# Minibinder design against O-methyltransferase from Nostoc

The target is an O-methyltransferase from Nostoc; the sequence shown may be one domain of it.

Target sequence: MATYPIVSNPSLVQQAESLATQLEFTQFSLPEVGRLLHVLTSHITQGQIGEIGSGCGVGAAWIVSALQPNSTFITIESDRDRAKVVQQLFADKSNVRALQGDWRDLLTYAPFDLLFADGGKAKLTEPQTLITALKPGGYFISGSNLRIRWL

Starting design, a 76-residue minibinder: SDEELEELYEKFLKMDEEEQEEFFKNLKLGEGVEIEVEEGKPNVEISDDVPPETREKAINIVIVYLKAQKEKKKQQ

Predicted structure:
Amino acid sequence: MATYPIVSNPSLVQQAESLATQLEFTQFSLPEVGRLLHVLTSHITQGQIGEIGSGCGVGAAWIVSALQPNSTFITIESDRDRAKVVQQLFADKSNVRALQGDWRDLLTYAPFDLLFADGGKAKLTEPQTLITALKPGGYFISGSNLRIRWL
Amino acid sequence: SDEELEELYEKFLKMDEEEQEEFFKNLKLGEGVEIEVEEGKPNVEISDDVPPETREKAINIVIVYLKAQKEKKKQQ
């Protein structure tokens, strides 16, 4: 029996979405973008994944739900309260680093196998800087205009 | 629909690299959607004014492709 499973909503994603709704932060990743991040992350067996703009952790939850043991994930959020929420959400994940700070701080961890930017200003002002933070063959994904590029 | 995506998955499993590139070259989802595949890697651009249902369809096709490519590599 041939099967094509579209990933159902992982429990960690449901948790993050519920928390984001309770905190009235409704500008989180669309489910189809989340499913794409999940598939791409599941294919990275030993690599580094980055996210600019953690929000309340919905996009991060999609990534973490597919994160392989030998891969690492780093996400950054400038808003102090949201960053604390994300840090608590993933506190028990040793291969996850949730930072509070300016998005450029994430770039000190370059290069990345997958870089997701769901924040407005970084992709508008310094798009070449984001692209150069990728490993050869890495993916860049932008959330507002969906863009997937590899180098 | 899920049935259409399942059929597409099975088709991708049988396609070689040239057939995959031709599939995406002929794929017409409307203005603002561009999907290209080169060396098994998709390049996708979807403008923010594309209807939500078209955006979701485009992303689902890419997801199905990625899953099929992973499965094919397991069979090598």

All structures here are computed models, and every gain or loss in binding was judged by a structure prediction model's score for the interface, with nothing measured in the lab.

## Trial 1: Y9H and L66M

Tyr9, on the binder's first helix, lay against the target's Tyr4. Leu66, on the third helix, sat against target Val39 and Leu40. Y9H kept an aromatic ring, and L66M exchanged one hydrophobic side chain for a more flexible one. The pair scored level with the starting design, which stayed the running best. His9 still met Tyr4, while Met66 kept both its neighbors and also reached target His43. The likely reason for so little change is that both replacements preserved the general character of the side chains.

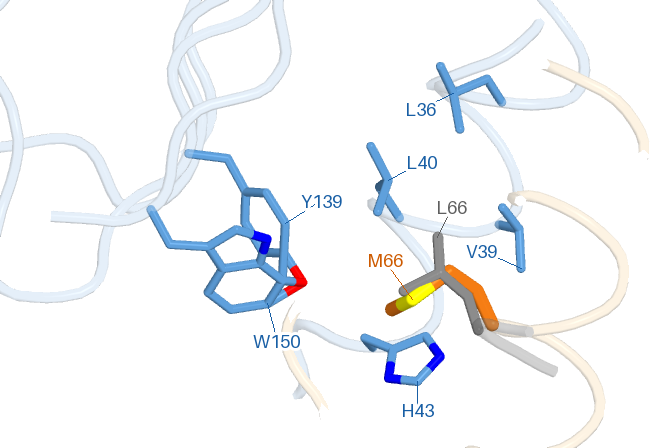
Close-up of L66M, with the old side chain in gray, the new one in orange and target residues in blue, among them Val39, Leu40 and His43. Throughout, dashed lines are the polar contacts of just the one model drawn; the text follows the consensus of the predictions, so the two can differ.

## Trial 2: L5F

Leu5, near the start of the binder's first helix, made only slight contact with target Tyr4 and Ile6. L5F put a larger, aromatic side chain there. The score hardly moved, and the starting design remained the running best. Phe5 held no lasting contact with the target, so its extra hydrophobic surface probably found little to cover.

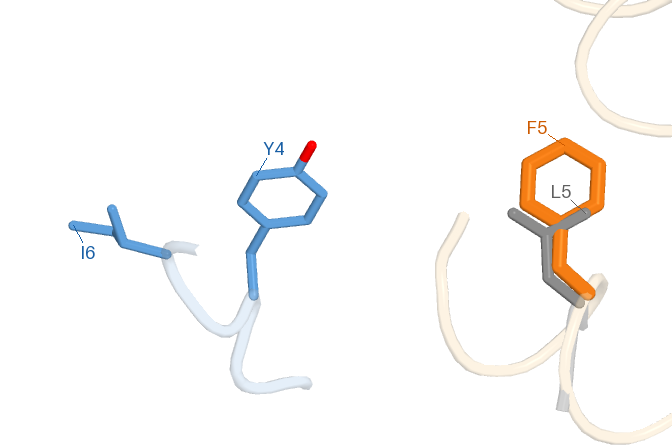
Close-up of L5F near target residues Tyr4 and Ile6.

## Trial 3: E38A, K41D, R55M and N60R

Glu38, on the binder's first strand, grazed target Trp150. Lys41, on the second strand, lay against target Tyr139 and Trp150, and its side chain hydrogen-bonded to the backbone of Gly137. On the third helix, Arg55 formed a salt bridge with target Glu32, and Asn60 lightly touched target Arg35. The four replacements together scored far below the running best, which was kept. The model gave no trustworthy placement for the new side chains, so contacts cannot explain the drop. One plausible factor is charge: Met55 could not pair with Glu32, and Arg60 brought a second positive charge near Arg35.

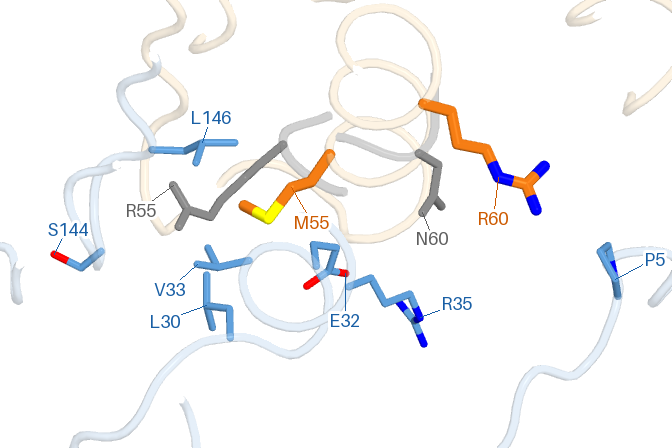
Close-up of R55M and N60R, with target residues including Glu32, Arg35 and Leu146.

## Trial 4: E39Q

Glu39, in the loop leading to the binder's second strand, had a light contact with target Trp150. E39Q removed its charge at almost constant size. Predicted binding was essentially unchanged, and the running best stood. Gln39 touched Trp150 just as lightly, which suggests that the charge contributed little. Elsewhere, binder Tyr9 gained target Thr3, and binder Glu56 moved away from the like-charged target Glu32.

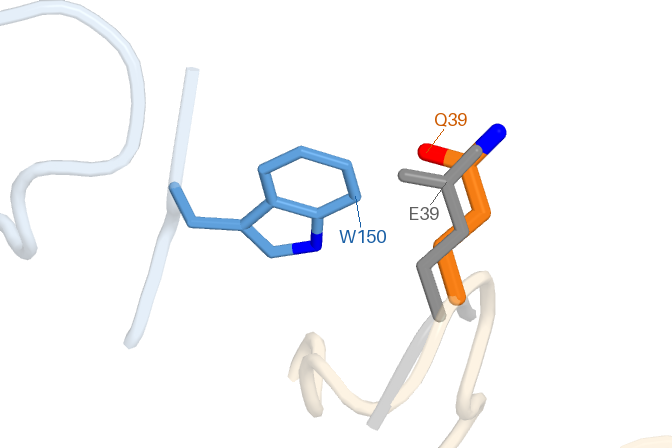
Close-up of E39Q beside target Trp150.

## Trial 5: L5Y

This trial returned to Leu5 and its slight contact with target Tyr4 and Ile6. L5Y offered an aromatic ring with a polar hydroxyl. The variant was neither superior nor inferior by the score, so the starting design was still the running best. Tyr5 did settle against Tyr4, and binder Tyr9 and Ile63 picked up target Thr3 and Pro5. These extra contacts brought no predicted benefit, and the model does not show why.

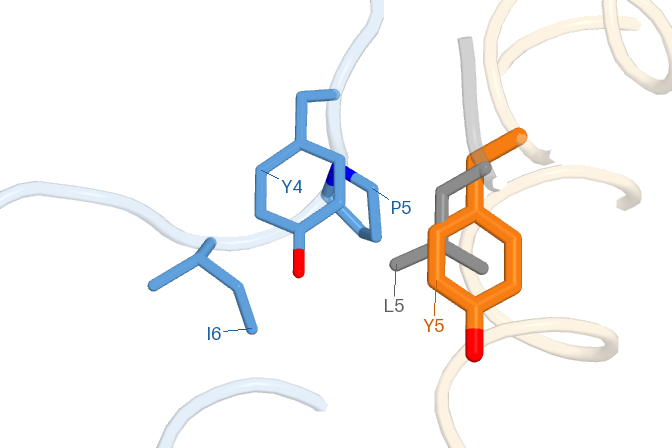
Close-up of L5Y, with target residues Tyr4, Pro5 and Ile6.

## Trial 6: L5D

L5D placed a small, negatively charged side chain at the same position, where Leu5 had grazed target Tyr4 and Ile6. The modelled interface improved, and the L5D design became the running best. Asp5 rested against Tyr4, and binder Tyr9, Ile63 and Glu71 gained target Pro5, Val39 and Ala2 respectively. Negative charge is what sets Asp apart from the Leu, Phe and Tyr tried here, so it may be what helped, although no charged partner appears among the contacts.

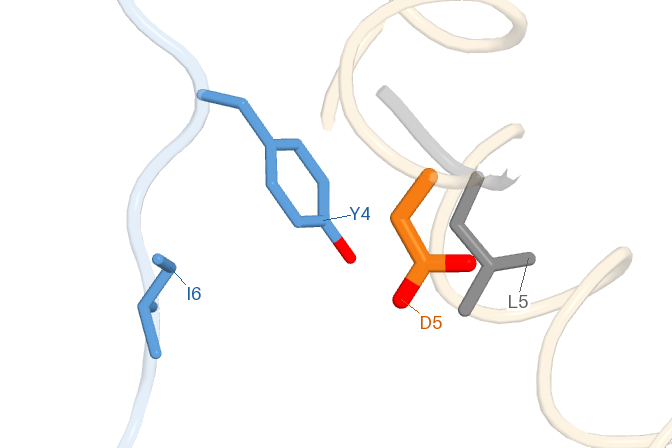
Close-up of L5D near target residues Tyr4 and Ile6.

## Trial 7: D5L and Q75K

D5L restored the original residue at position 5, where Asp5 lay against target Tyr4. Q75K added a positive charge near the end of the third helix, where Gln75 just reached target Ala2. The double variant scored below the running best, which was retained. Leu5 still met Tyr4, but Lys75 had no stable contact, and binder Tyr9 and Ile63 lost target Pro5 and Val39. The result agrees with a preference for Asp5, though Q75K may have contributed.

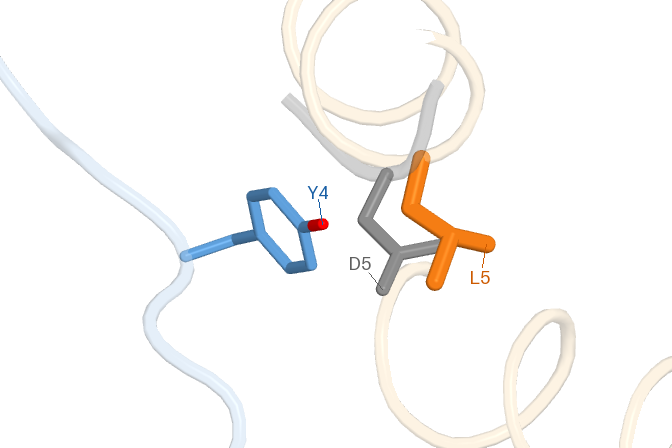
Close-up of D5L beside target Tyr4.

## Trial 8: E38W

Glu38, on the binder's first strand, had a faint contact with target Trp150. E38W replaced its charge with a large aromatic ring. By the score, the two designs were about equal, and the running best did not change. Trp38 found no lasting contact, and the backbone hydrogen bond from binder Asp48 to target Asn145 disappeared. The new ring probably stayed largely outside the interface.

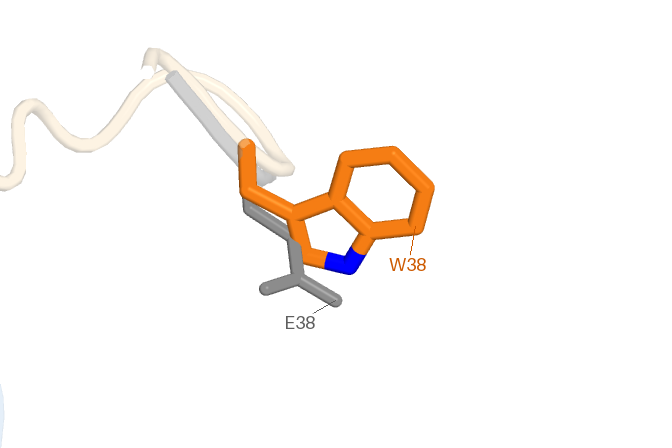
Close-up of E38W, where no target residue is close enough to be drawn.

## Trial 9: E71V

Glu71, late in the binder's third helix, lay against target Ala2. E71V made this position smaller and uncharged. Predicted binding held steady, and the running best was kept. Val71 lost the contact with Ala2, which implies that this contact was worth little: Ala2 offers no charge for an acid to pair with.

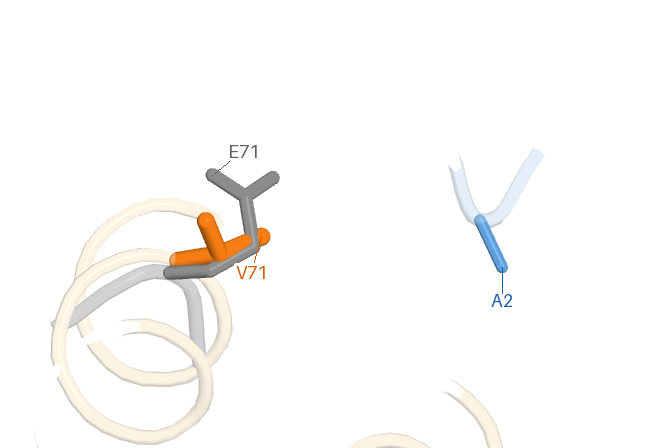
Close-up of E71V near target Ala2.

## Trial 10: E39K

Glu39 now lay more firmly against target Trp150. E39K reversed its charge. No meaningful difference in score followed, and the running best stayed in place. Lys39 had no steady contact, and two salt bridges elsewhere were lost, from binder Glu45 to target Arg149 and from binder Glu56 to target Arg35. Those losses would suggest a weaker interface, so the contacts do not account for the level score.

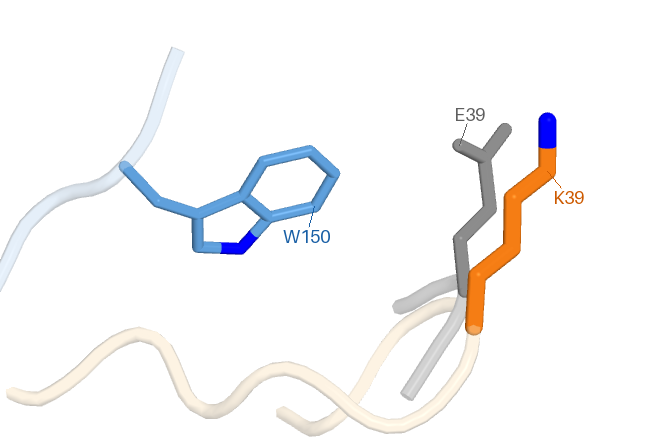
Close-up of E39K beside target Trp150.

## Trial 11: K41E and N43S

Lys41, on the binder's second strand, touched target Trp150 and hydrogen-bonded to it through its backbone, while its side chain bonded to the backbone of Gly137. Asn43, farther along the strand, lightly touched target Ile148, Arg149 and Trp150. With K41E and N43S, the modelled interface deteriorated, and the running best was kept. Glu41 gained a hydrogen bond to target Tyr139 and a salt bridge with Arg149, but lost its links to Gly137 and Trp150; Ser43 held nothing steadily. The new charge pair probably did not make up for those losses, though the trial cannot separate the two replacements.

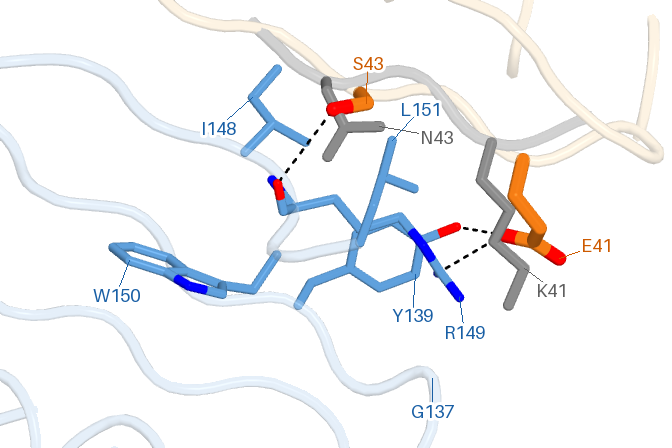
Close-up of K41E and N43S, with target residues including Gly137, Tyr139, Arg149 and Trp150.

## Trial 12: I46L and V64R

Ile46, on the binder's second strand, paired backbone to backbone with target Leu146 and lay against it. Val64, on the third helix, sat against target Tyr4. I46L was a subtle change of shape, whereas V64R introduced a long, charged side chain. Together they were far inferior by the score, and the running best was unchanged. Leu46 kept its contacts, but Arg64 lost Tyr4, as did binder Asp5, Glu6 and Tyr9. Arg's size and charge may have suited the Tyr4 contact poorly, although I46L cannot be cleared.

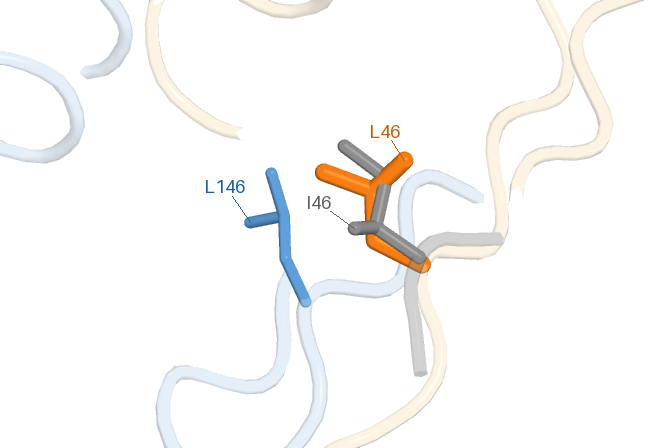
Close-up of I46L beside target Leu146.

## Trial 13: V44A, E45I, R55I and E71Y

Val44, on the binder's second strand, paired through its backbone with target Ile148. Its neighbor Glu45 formed salt bridges with target Arg147 and Arg149, Arg55 formed one with target Glu32, and Glu71 touched target Ala2. The combined variant scored far below the running best, which stood. Ala44 kept the backbone pairing, and Tyr71 still met Ala2. Ile45 and Ile55, being uncharged, could form no salt bridges, a likely contributor to the drop, though the four replacements were not tested apart.

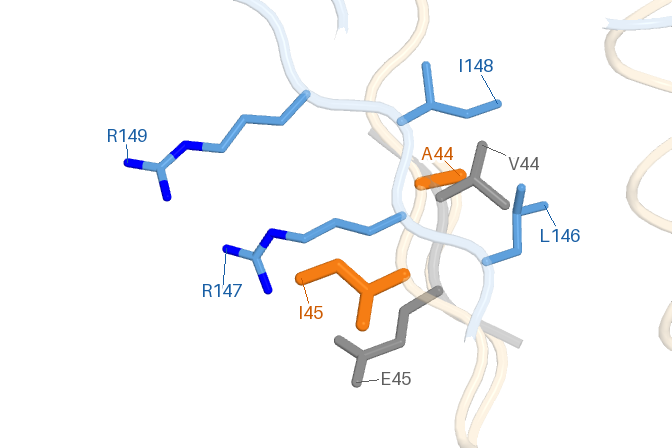
Close-up of V44A and E45I, with target residues Leu146, Arg147, Ile148 and Arg149.

## Trial 14: P42M and E71I

Pro42, on the binder's second strand, lay against target Tyr139, and Glu71 against target Ala2. P42M and E71I put a more flexible and a branched hydrophobic side chain there. Predicted binding was weaker, and the running best was retained. Met42 gave up Tyr139 for slight contact with target Ile148, Arg149 and Trp150, Ile71 had no lasting contact, and binder Glu45 lost its salt bridge with Arg149. Since E71V alone had made no difference, P42M is the likelier cause, but this was not isolated.

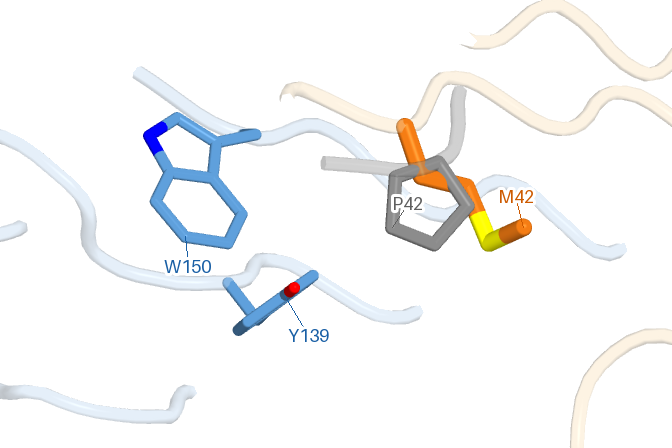
Close-up of P42M, with target residues Tyr139 and Trp150.

## Trial 15: V44A and K70H

Val44 paired through its backbone with target Ile148 and touched it with its side chain. Lys70, on the binder's third helix, lay against target His43. V44A trimmed the first side chain, and K70H replaced a flexible charged chain with an aromatic ring. The double variant was superior by the score and became the running best. Ala44 kept its pairing, His70 still met His43, and binder Asn43 gained a side-chain hydrogen bond to the backbone of Trp150. Aromatic His70 may match His43 better than Lys did, but the gain belongs to the pair.

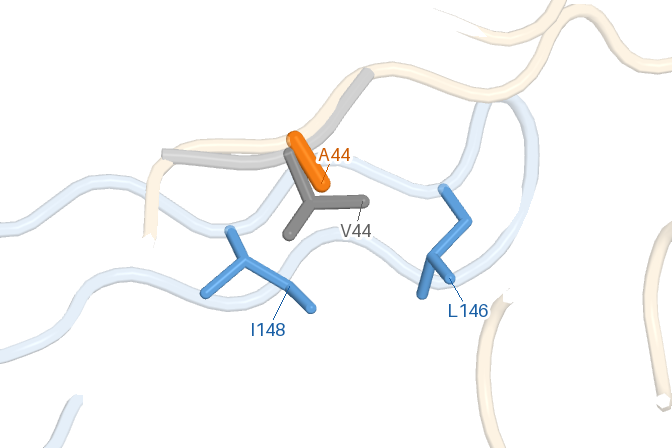
Close-up of V44A, with target residues Leu146 and Ile148.

## Trial 16: E39S, R55A, L66M and H70T

Glu39 lightly touched target Trp150. Arg55 lay against target Leu30 and formed a salt bridge with Glu32, Leu66 met target Leu40, and His70 met target His43. The four replacements together gave much weaker predicted binding, and the running best was kept. Met66 gained target Val39 and His43, and Thr70 formed a hydrogen bond to His43, but Ser39 and Ala55 held no steady contacts. Losing Arg55's charge opposite Glu32 is a plausible cause, though not an isolated one.

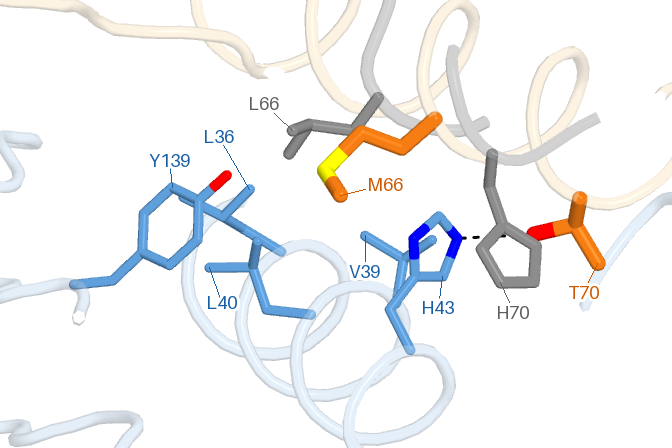
Close-up of L66M and H70T, with target residues including Val39, Leu40 and His43.

## Trial 17: E38R, N43G, N60D and K67Q

Glu38 and Asn60 had no steady target contact. Asn43's side chain hydrogen-bonded to the backbone of target Trp150. Lys67, on the binder's third helix, lay against target Tyr4, Pro5 and Val39, and its side chain bonded to the backbone of Pro5. With all four replaced, the design scored above its predecessor and became the running best. Arg38 reached Trp150, Asp60 formed a salt bridge with target Arg35, and Gln67 kept its contacts while adding a hydrogen bond to His43. Gly43 lost its side-chain bond. Asp60's charge, opposite to Arg35's, probably helped, but the shares of the four are unknown.

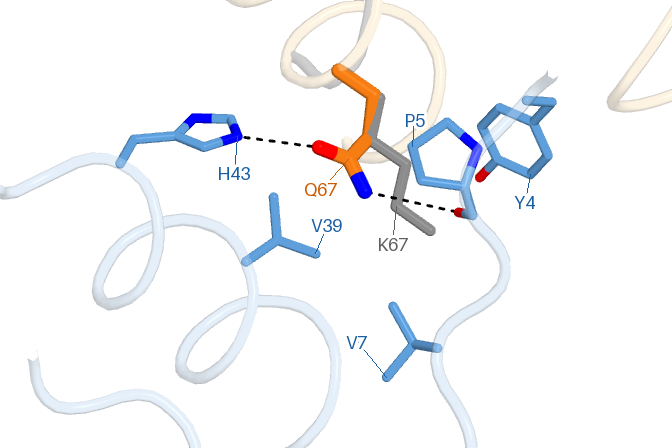
Close-up of K67Q, with target residues including Tyr4, Pro5, Val39 and His43.

## Trial 18: R38I, E39Y, A44G and I46Y

Arg38 and Glu39 both lay against target Trp150. Ala44 and Ile46, on the binder's second strand, paired through their backbones with target Ile148 and Leu146. The four replacements scored far below the running best, which was not displaced. The model offered no reliable placement for the new residues, so the contacts leave the result unexplained. Tyr46, larger and more polar than Ile, may have fitted poorly beside Leu146.

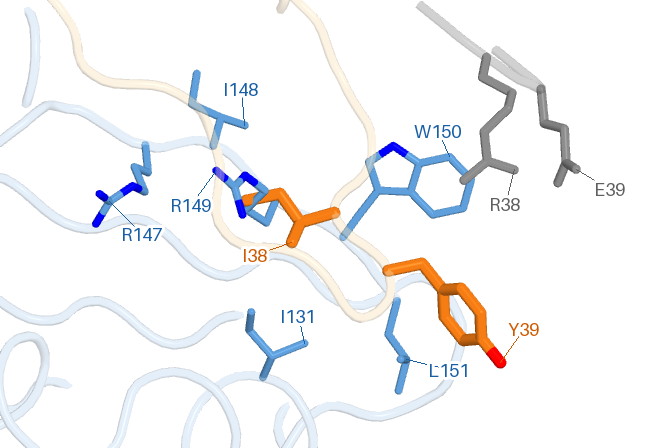
Close-up of R38I and E39Y, with the variant laid onto the earlier design's pose and target residues including Arg147, Arg149 and Trp150.

## Final design

The best design overall came from trial 17. It carries L5D, E38R, N43G, V44A, N60D, K67Q and K70H, and its computed score was far superior to that of the starting design.

Final design: SDEEDEELYEKFLKMDEEEQEEFFKNLKLGEGVEIEVREGKPGAEISDDVPPETREKAIDIVIVYLQAQHEKKKQQ

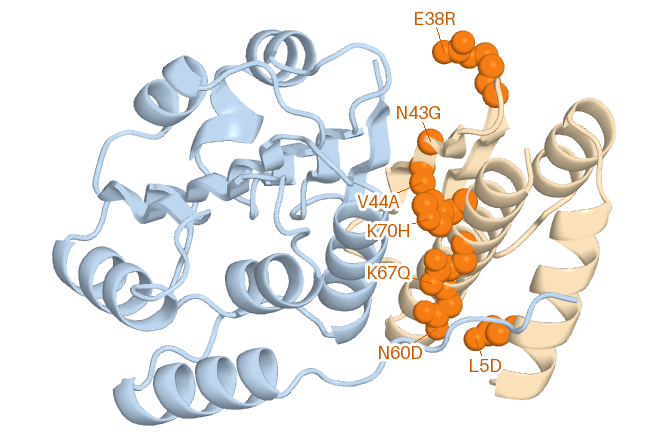
The whole final complex, with the target in pale blue, the binder in pale orange and the side chains that differ from the start as orange spheres.

## What this target wants from a binder

The predictions favor a binder strand that pairs with the target's edge strand, with positions 44 and 46 bonded through their backbones to target Ile148 and Leu146. Ala served well at 44, and Ile remained the best choice at 46. Beside them, Lys41 reached Gly137 and Trp150; both trials that put an acid there scored lower, always with other changes. Pro42 against Tyr139 also looked worth keeping.

Charges were best matched to the target's own: an acid at 45 for Arg147 and Arg149, Arg at 55 for Glu32, and acids at 56 and 60 for Arg35. All three sets of replacements that removed Arg55 fell far behind, though none tested it alone.

On the third helix, hydrophobic side chains at 59, 63, 64 and 66 covered the ground between Tyr4, Leu36 and Leu40. Met was tolerated at 66 in one trial, while Arg at 64 was best avoided, with the doubt that it was tried alongside I46L. Near His43, the best design used His70 and Gln67. At position 5, Asp was favored over Leu, Phe and Tyr.

Positions 39 and 71 seemed forgiving when changed alone. Contact count was a poor guide by itself: L5Y added contacts without predicted gain, and E39K lost salt bridges without predicted loss.